The target is an HTH arsR-type domain-containing protein.

Target sequence: MLESDVQPLSAGQVEDVAEVFRLLGEPNRLRIVLACLDGAHEVGEIVERLGLSQSLTSHHLRLLRTARILRAERRGRHVAYALDDDHVRDVVANMVAHLTEAHDHHGHSHPPHDGDLDQSEGAER

Starting nanobody, numbered sequentially along the chain: QVQLQESGGGLVQAGGSLRLSCAASGSIDILVIRGWYRQAPGKQRELLASIISEDHTIYADSVKDRFTISRDNAKNTVYLQINSLKPEDTAVYYCNSIYLDREVDLETYWGQGTQVTVSS

Structure prediction before any mutation:
């Protein structure tokens, strides 16, 4: 398989990519995507985990499904949602990991990642 | 609230292997991602591998053919298998776990680190 299976993007394909980022740029939609990173979840589970209203959550799930960011899976008489696109999953996960490398906004634990590691004093000189 | 404990580091001869473990305890909200990082003396900490779900893992290009991340959900533990070790792999290895707090933002927890030393 070629590493560059990706074809050059056309103008319509650029618009499709831009729409994905627009959808992910709304904080509640992003929270829903984050809550589904680990696997498939039913609407009630997503509502409970995020503390959002069911109507708001269902609205965002519909937008994300239509854009094929999420897919619906049947579980008996219930429907669960999971990420449909591994590339979107990777982009979101990498951005989350990148932001935690910079700083911990909540200050829960501070491993020596940006100011406590004195290894920068000369180990690379 | 969440506590991470790494283990499995040590001194190993070049070409050898180690299996690092990171056990998590405490209450968690929404688990987003777990990762392994390392930091060598005088260098910036670098991401090695992340695991999002049992079937979805991400690796830095520099280690993807030698390192494998995995998890055991029953033990709430994530592993990093590090093979074909080289002296340049000598570093402190850290795990982290990133959680979504429903009211605020992402919350990140780090272990204390485990030393890996590779002799030639």
């Amino acid at each position: 398989m070629l590493e560059s299976d990706v074809q050059p993007l056309s103008a319509g394909q650029v618009e499709d990519v831009a729409e994905v980022f627009r959808l992910l740029g709304e904080p509640n939609r992003l929270r829903i995507v984050l809550a589904c990173l680990d696997g498939a979840h039913e609407v009630g589970e997503i509502v409970e985990r995020l503390g959002l209203s069911q109507s708001l959550t269902s609205h965002h799930l519909r937008l994300l499904r239509t854009a094929r960011i999420l897919r619906a899976e049947r579980r008996g008489r219930h429907v669960a949602y999971a990420l449909d696109d591994d590339h979107v999953r990777d982009v979101v996960a990498n951005m989350v990991a990148h932001l935690t490398e910079a700083h911990d906004h909540h200050g829960h634990s501070h491993p020596p990642h940006d100011g406590d590691l004195d290894q920068s004093e000369g180990a690379e000189r | 609230q969440v506590q991470l404990q790494e283990s499995g580091g040590g001194l190993v001869q070049a070409g050898g292997s180690l299996r690092l473990s990171c056990a998590a305890s405490g209450s968690i909200d929404i688990l987003v991602i777990r990762g392994w990082y390392r930091q060598a003396p005088g260098k910036q900490r670098e991401l090695l591998a992340s695991i999002i779900s049992e079937d979805h893992t991400i690796y830095a290009d520099s280690v993807k053919d030698r390192f494998t991340i995995s998890r055991d959900n029953a033990k709430n533990t994530v592993y990093l298998q590090i093979n074909s070790l080289k002296p340049e792999d000598t570093a402190v290895y850290y795990c982290n776990s990133i959680y979504l707090d429903r009211e605020v933002d992402l919350e990140t927890y780090w272990g204390q680190g485990t030393q890996v030393t590779v002799s030639s």

All structures and effects on binding here are a prediction model's presumably reasonable guesses, and none has been measured.

Introduced into the binder, D105F gives a predicted affinity that is compromised. Binder Asp105, in CDR3, has no steady contact with the target, and the phenylalanine variant cannot be placed with confidence. The contacts do not explain the loss, and the starting design remains the incumbent.

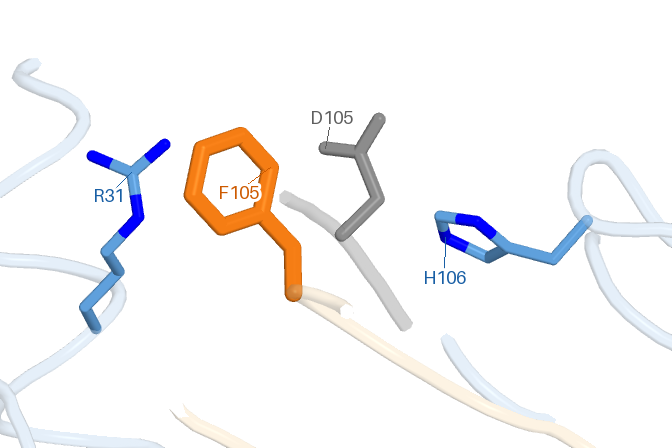
D105F laid onto the incumbent's pose near target Arg31 and His106, with the old side chain gray, the new one orange and target residues blue. Each close-up shows one of several predicted models, with close polar atoms joined by dashes; the discussion ignores those that don't recur across predictions.

Modelled binding to the target, given L106G, drops sharply. In the incumbent, Leu106 of CDR3 rests against target Val96, a pairing of two nonpolar side chains. With glycine, no reliable complex emerges. Removing the side chain probably leaves the valine uncovered and may also loosen the loop.

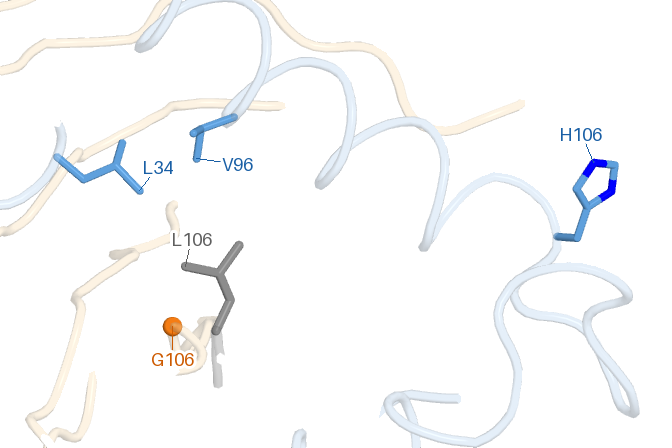
L106G with target Leu34, Val96 and His106.

The replacement I52T has a large loss as its computed consequence for complex formation. Binder Ile52, in CDR2, lies against target Leu37, Arg89 and Ala93, whereas the variant has no dependable position. Threonine keeps isoleucine's branched shape but is shorter and carries a hydroxyl, so it likely covers this partly nonpolar patch poorly.

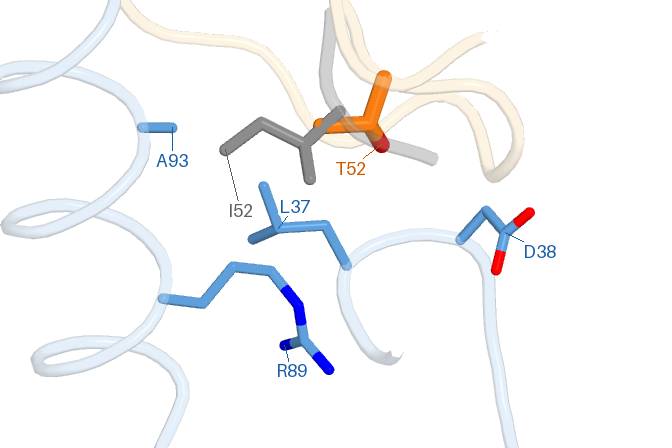
I52T with target Leu37, Asp38, Arg89 and Ala93.

In summary, H56Y is a predicted setback. His56 in the binder's CDR2 touches target Asp86 and Arg89 and hydrogen-bonds to Asp90. With tyrosine, the arrangement of the complex is uncertain. Tyrosine can also donate a hydrogen bond, but its longer reach may not suit the spacing of these charged residues.

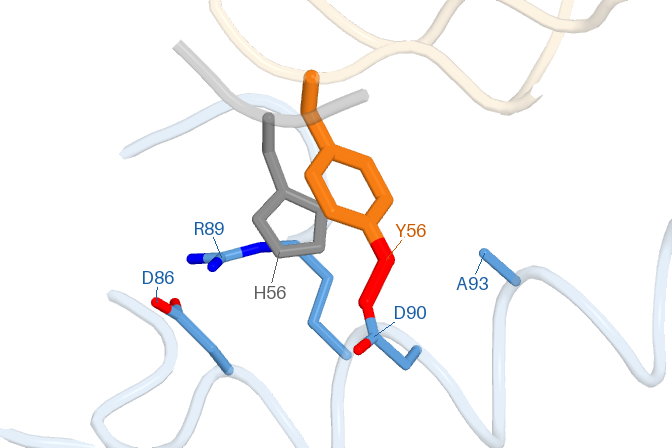
H56Y with target Asp86, Arg89, Asp90 and Ala93.

Placed in the binder, D101P gives an expected affinity that is roughly conserved. Neither aspartate nor proline at this CDR3 position holds a steady contact with the target, although the binder shifts. The loop appears to tolerate a stiffer backbone here without profiting from it, so the incumbent stays.

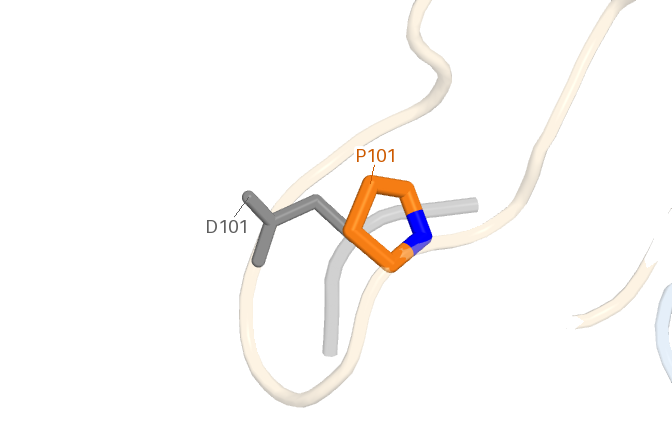
D101P, with no target residue close enough to be drawn.

Predicted binding, given L106E, falls steeply. Binder Leu106 covers target Val96, and the glutamate variant finds no convincing fit. Glutamate supplies the bulk that glycine lacks, but pressing a charge against valine means shedding water with no polar partner in return. Size alone is apparently not enough.

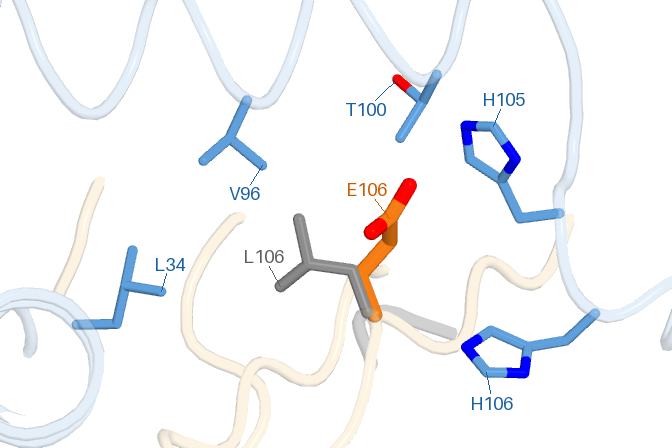
L106E laid onto the incumbent's pose, with target Leu34, Val96, Thr100, His105 and His106.

For L106A, the modelled consequence for complex formation is a large loss. The leucine's contact with target Val96 again gives way to an uncertain complex. Alanine is nonpolar, but its single methyl probably cannot reach far enough. Together, the three replacements suggest that this binder position needs both length and nonpolar character.

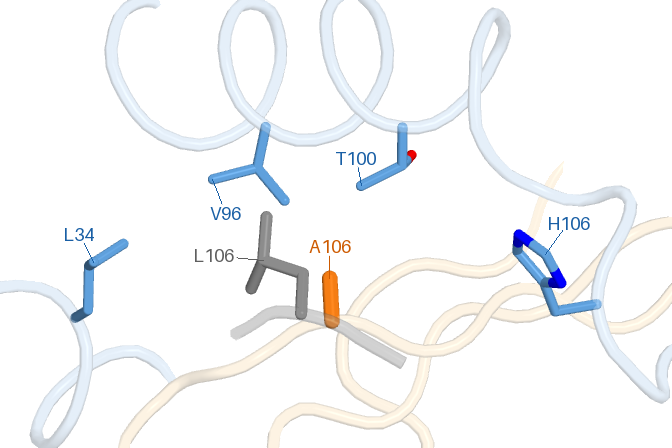
L106A with target Leu34, Val96, Thr100 and His106.

T108H amounts to a setback in computed binding. Binder Thr108, in CDR3, sits against target Thr100, and the histidine variant has no well-defined placement. A polar ring may match that neighbor less well than a compact threonine does, though the contacts cannot confirm this.

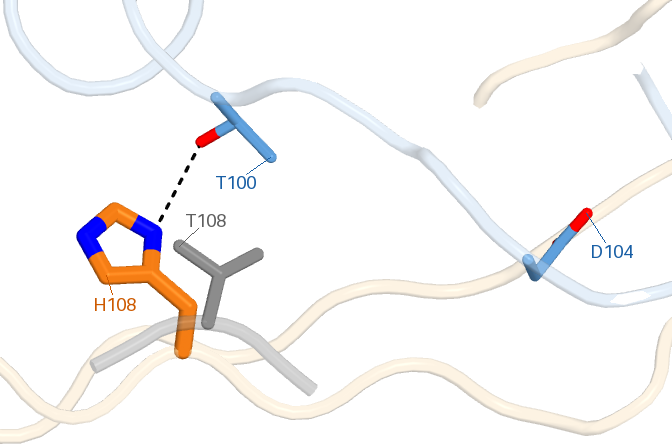
T108H with target Thr100 and Asp104.

Introduced into CDR2, I52R gives a predicted affinity that is severely compromised. Isoleucine's fit against target Leu37, Arg89 and Ala93 has no reliable counterpart in the variant. Arginine is long and positively charged, so it plausibly crowds the nonpolar residues and is repelled by target Arg89.

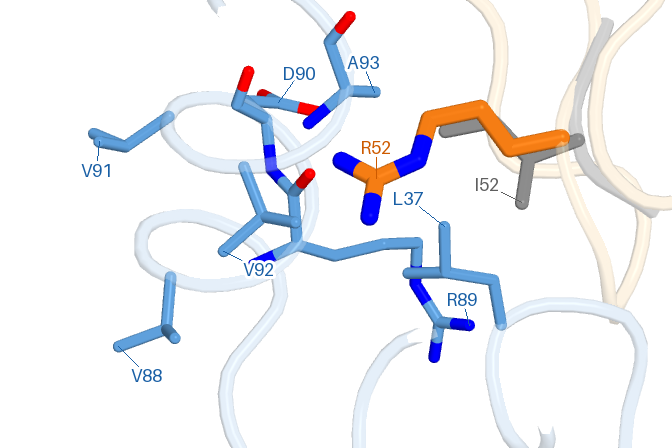
I52R laid onto the incumbent's pose, with target Leu37 and the stretch from Val88 to Ala93.

Computed binding to the target, given I33L, rises. Binder Ile33, in CDR1, touches target Ala93, while leucine reaches both Ala93 and Ala97. The binder shifts, so that its framework Tyr37 hydrogen-bonds to the backbone of target Ala97. Binder Leu47 also meets that alanine and uses its own backbone to hydrogen-bond to target Glu101, while binder His56 loses its bond to target Asp90.

Leucine and isoleucine differ only in where they branch, so the gain probably comes from shape, with leucine settling better over the small alanines of the helix. This variant becomes the incumbent.

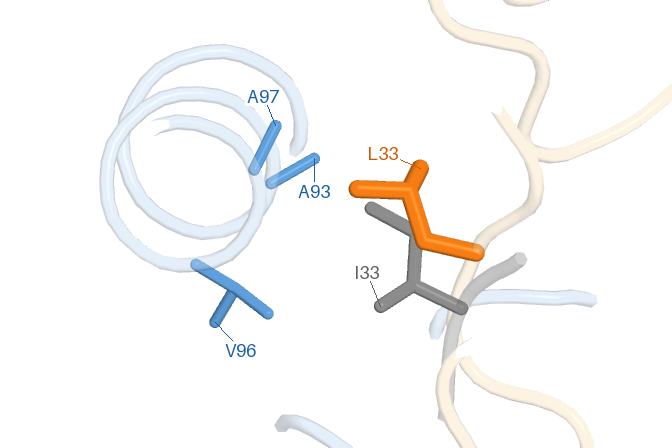
I33L with target Ala93, Val96 and Ala97.

The expected consequence of I52E for complex formation is a large loss. Binder Ile52 still lies on target Leu37, Arg89 and Ala93, and glutamate leaves the complex unresolved. A negative charge might seem a natural partner for Arg89, but the isoleucine more likely exploits that arginine's hydrocarbon stem and its nonpolar neighbors.

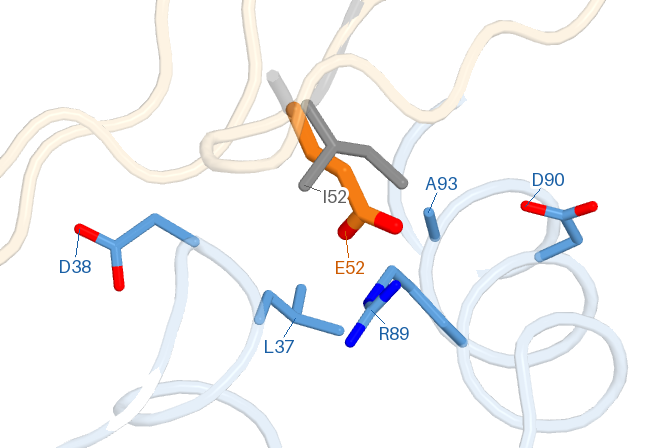
I52E laid onto the incumbent's pose, with target Leu37, Asp38, Arg89, Asp90 and Ala93.

Overall, E107L is a neutral change in predicted binding. This CDR3 position has no lasting target contact as either glutamate or leucine. The binder moves, restoring the hydrogen bond from its His56 to target Asp90 but separating its Leu106 from target Val96. These effects may offset each other, and the replacement is not kept.

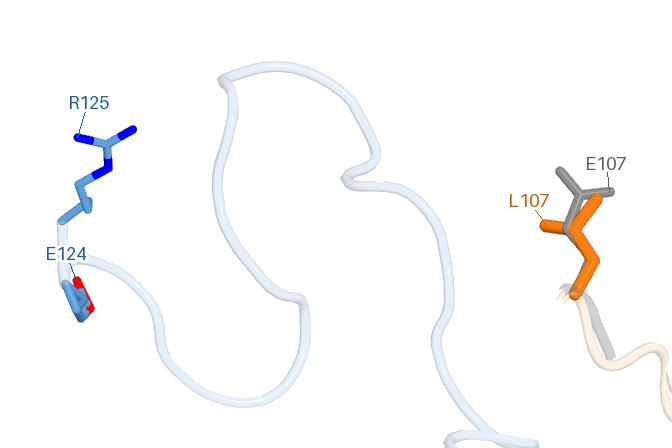
E107L with target Glu124 and Arg125.

Built into the incumbent, I52K gives a modelled affinity that is badly compromised. Where isoleucine fits against target Leu37, Arg89 and Ala93, lysine yields no trustworthy arrangement. Its hydrocarbon stem apparently cannot make up for its charged tip. With threonine, arginine and glutamate also faring poorly, the site seems to call for an uncharged, nonpolar side chain of isoleucine's size.

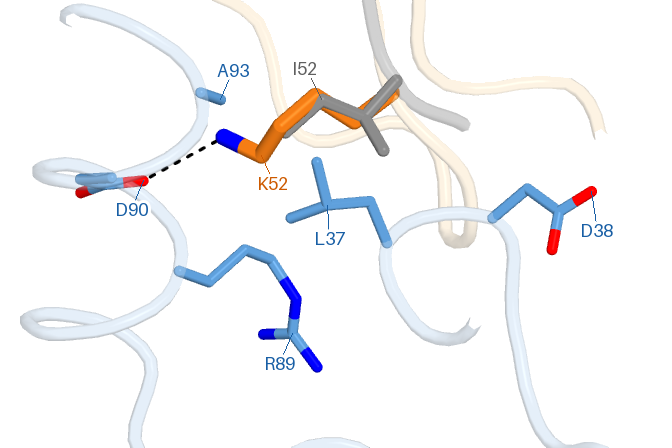
I52K with target Leu37, Asp38, Arg89, Asp90 and Ala93.

Predicted binding, given T108Y, stays about level. Tyrosine keeps the contact that threonine makes with target Thr100. As the binder shifts, its Arg45, Tyr94 and Trp110 meet target Pro111, while its Ile58 leaves target Ala93. Added contacts thus need not mean a better design, and the incumbent stays. Since tyrosine is tolerated, bulk alone is unlikely to explain the histidine result.

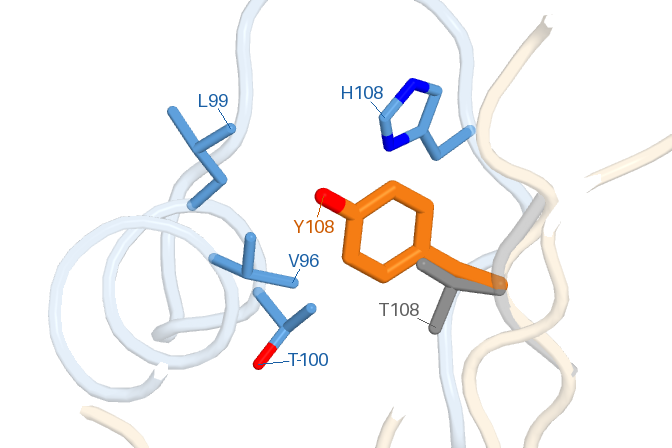
T108Y with the incumbent laid onto the new pose, near target Val96, Leu99, Thr100 and His108.

For I58Q, the computed consequence for complex formation is a gain. Binder Ile58, in CDR2, lies against target Asp90, Ala93 and Asn94, and glutamine instead hydrogen-bonds to Asp90 and Asn94. Its amide probably suits these polar groups, which isoleucine can cover but cannot bond with.

Elsewhere, binder Ile52 gains a contact with target Asp38. Binder Leu33 leaves target Ala93, and binder Tyr37 and Leu47 lose their links to target Ala97. Despite those losses, I58Q joins I33L in the incumbent.

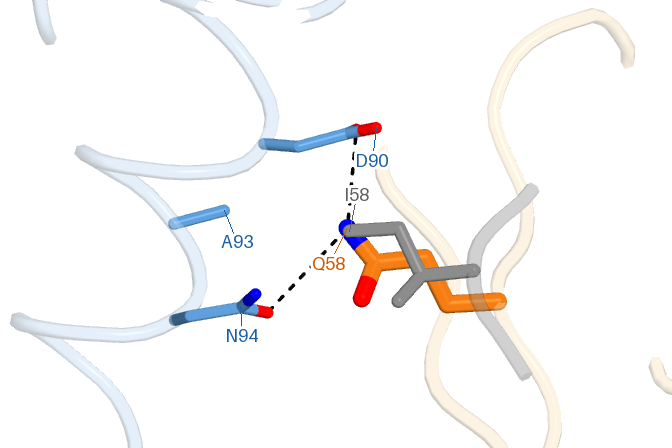
I58Q with target Asp90, Ala93 and Asn94.

In summary, V104G is an improvement in predicted binding. Binder Val104, in CDR3, has no steady target contact, and glycine only grazes target Arg31 in a shifted complex. So faint a contact hardly explains the gain, though glycine's backbone freedom may let the loop bend more comfortably. The replacement is carried forward with I33L and I58Q.

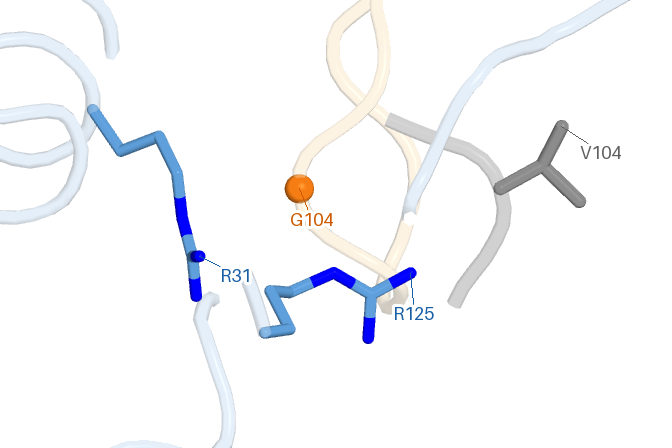
V104G with the earlier binder laid onto the new pose, near target Arg31 and Arg125.

Introduced into CDR3, L100R gives an expected affinity that is greatly compromised. Binder Leu100 nestles against target Arg31 and Leu34, and the arginine variant cannot be positioned reliably. The replacement probably spoils a nonpolar contact with Leu34 while bringing a positive charge up to another at Arg31.

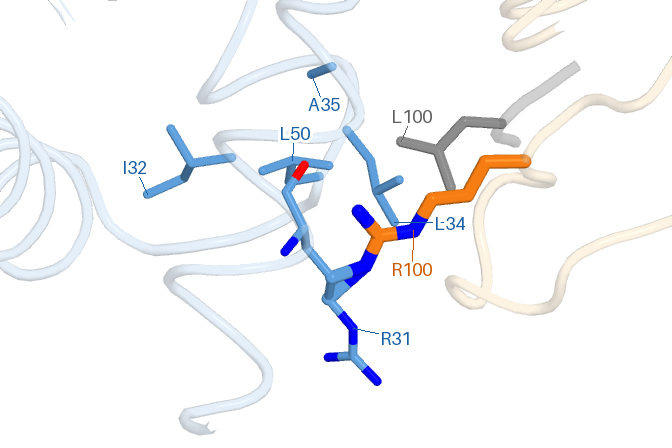
L100R with target Arg31, Ile32, Leu34, Ala35 and Leu50.

Modelled binding, given R102F, drops. Binder Arg102, in CDR3, only brushes target Glu48, Arg49 and Leu50, and phenylalanine keeps faint contact with the last two. The binder shifts, its Leu33 trading target Ala97 for Val96, while its Tyr37 and Leu47 regain their links to Ala97. Losing a positive charge near target Glu48 may be the cost, but the rearrangement leaves the cause uncertain. The incumbent is retained.

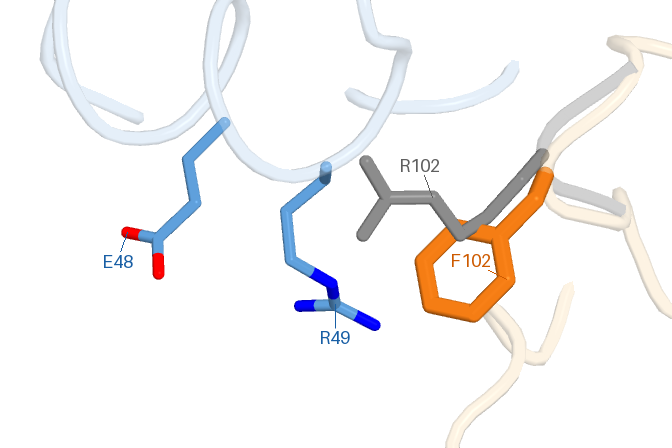
R102F with target Glu48 and Arg49.

The best design overall carries I33L, I58Q and V104G. It is predicted to bind far better than the starting nanobody, and its interface is modelled with confidence.

Final sequence: QVQLQESGGGLVQAGGSLRLSCAASGSIDILVLRGWYRQAPGKQRELLASIISEDHTQYADSVKDRFTISRDNAKNTVYLQINSLKPEDTAVYYCNSIYLDREGDLETYWGQGTQVTVSS

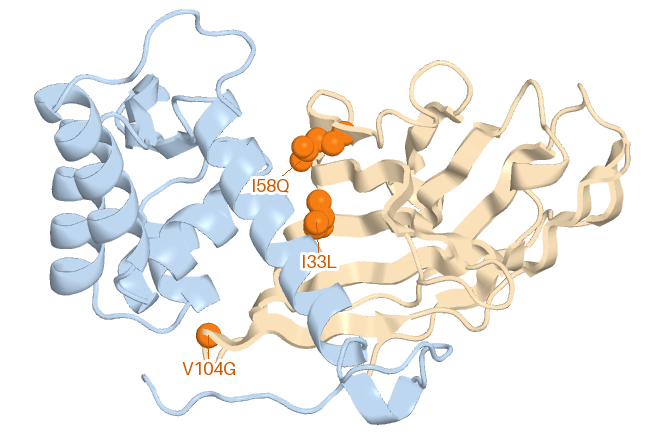
The whole final complex, with the target pale blue, the binder pale orange and the replacements I33L, I58Q and V104G as orange spheres.

Against this target, the predictions favor nonpolar side chains of medium size laid along the helices. Binder Ile52 covers target Leu37, Asp38 and Arg89, binder Leu100 meets target Arg31 and Leu34, and binder Leu106 rests on target Val96. Every replacement tried at these three positions brings a large predicted loss. At binder position 33, leucine is preferred to isoleucine and sits over target Ala97. Binder Ile30, on target Ala35 and Arg49, and binder Ile98, on target Val96 and Thr100, extend this surface, though neither is tested.

Where the target is polar, the predictions favor polar partners: binder Gln58 beside target Asp90 and Asn94, and binder His56 at target Arg89. The untested framework residues Tyr37 and Arg45 add, respectively, a contact with target Glu101 and a salt bridge to target Asp104. In the binder's CDR3, glycine is preferred to valine at 104, position 108 accepts threonine or tyrosine, and positions 101 and 107 tolerate the replacements tried.

The predictions argue against a charge at binder position 52, 100 or 106, and against shortening the side chain at 52 or 106. They also disfavor tyrosine at 56, histidine at 108, and phenylalanine in place of the binder's charged Arg102 or Asp105.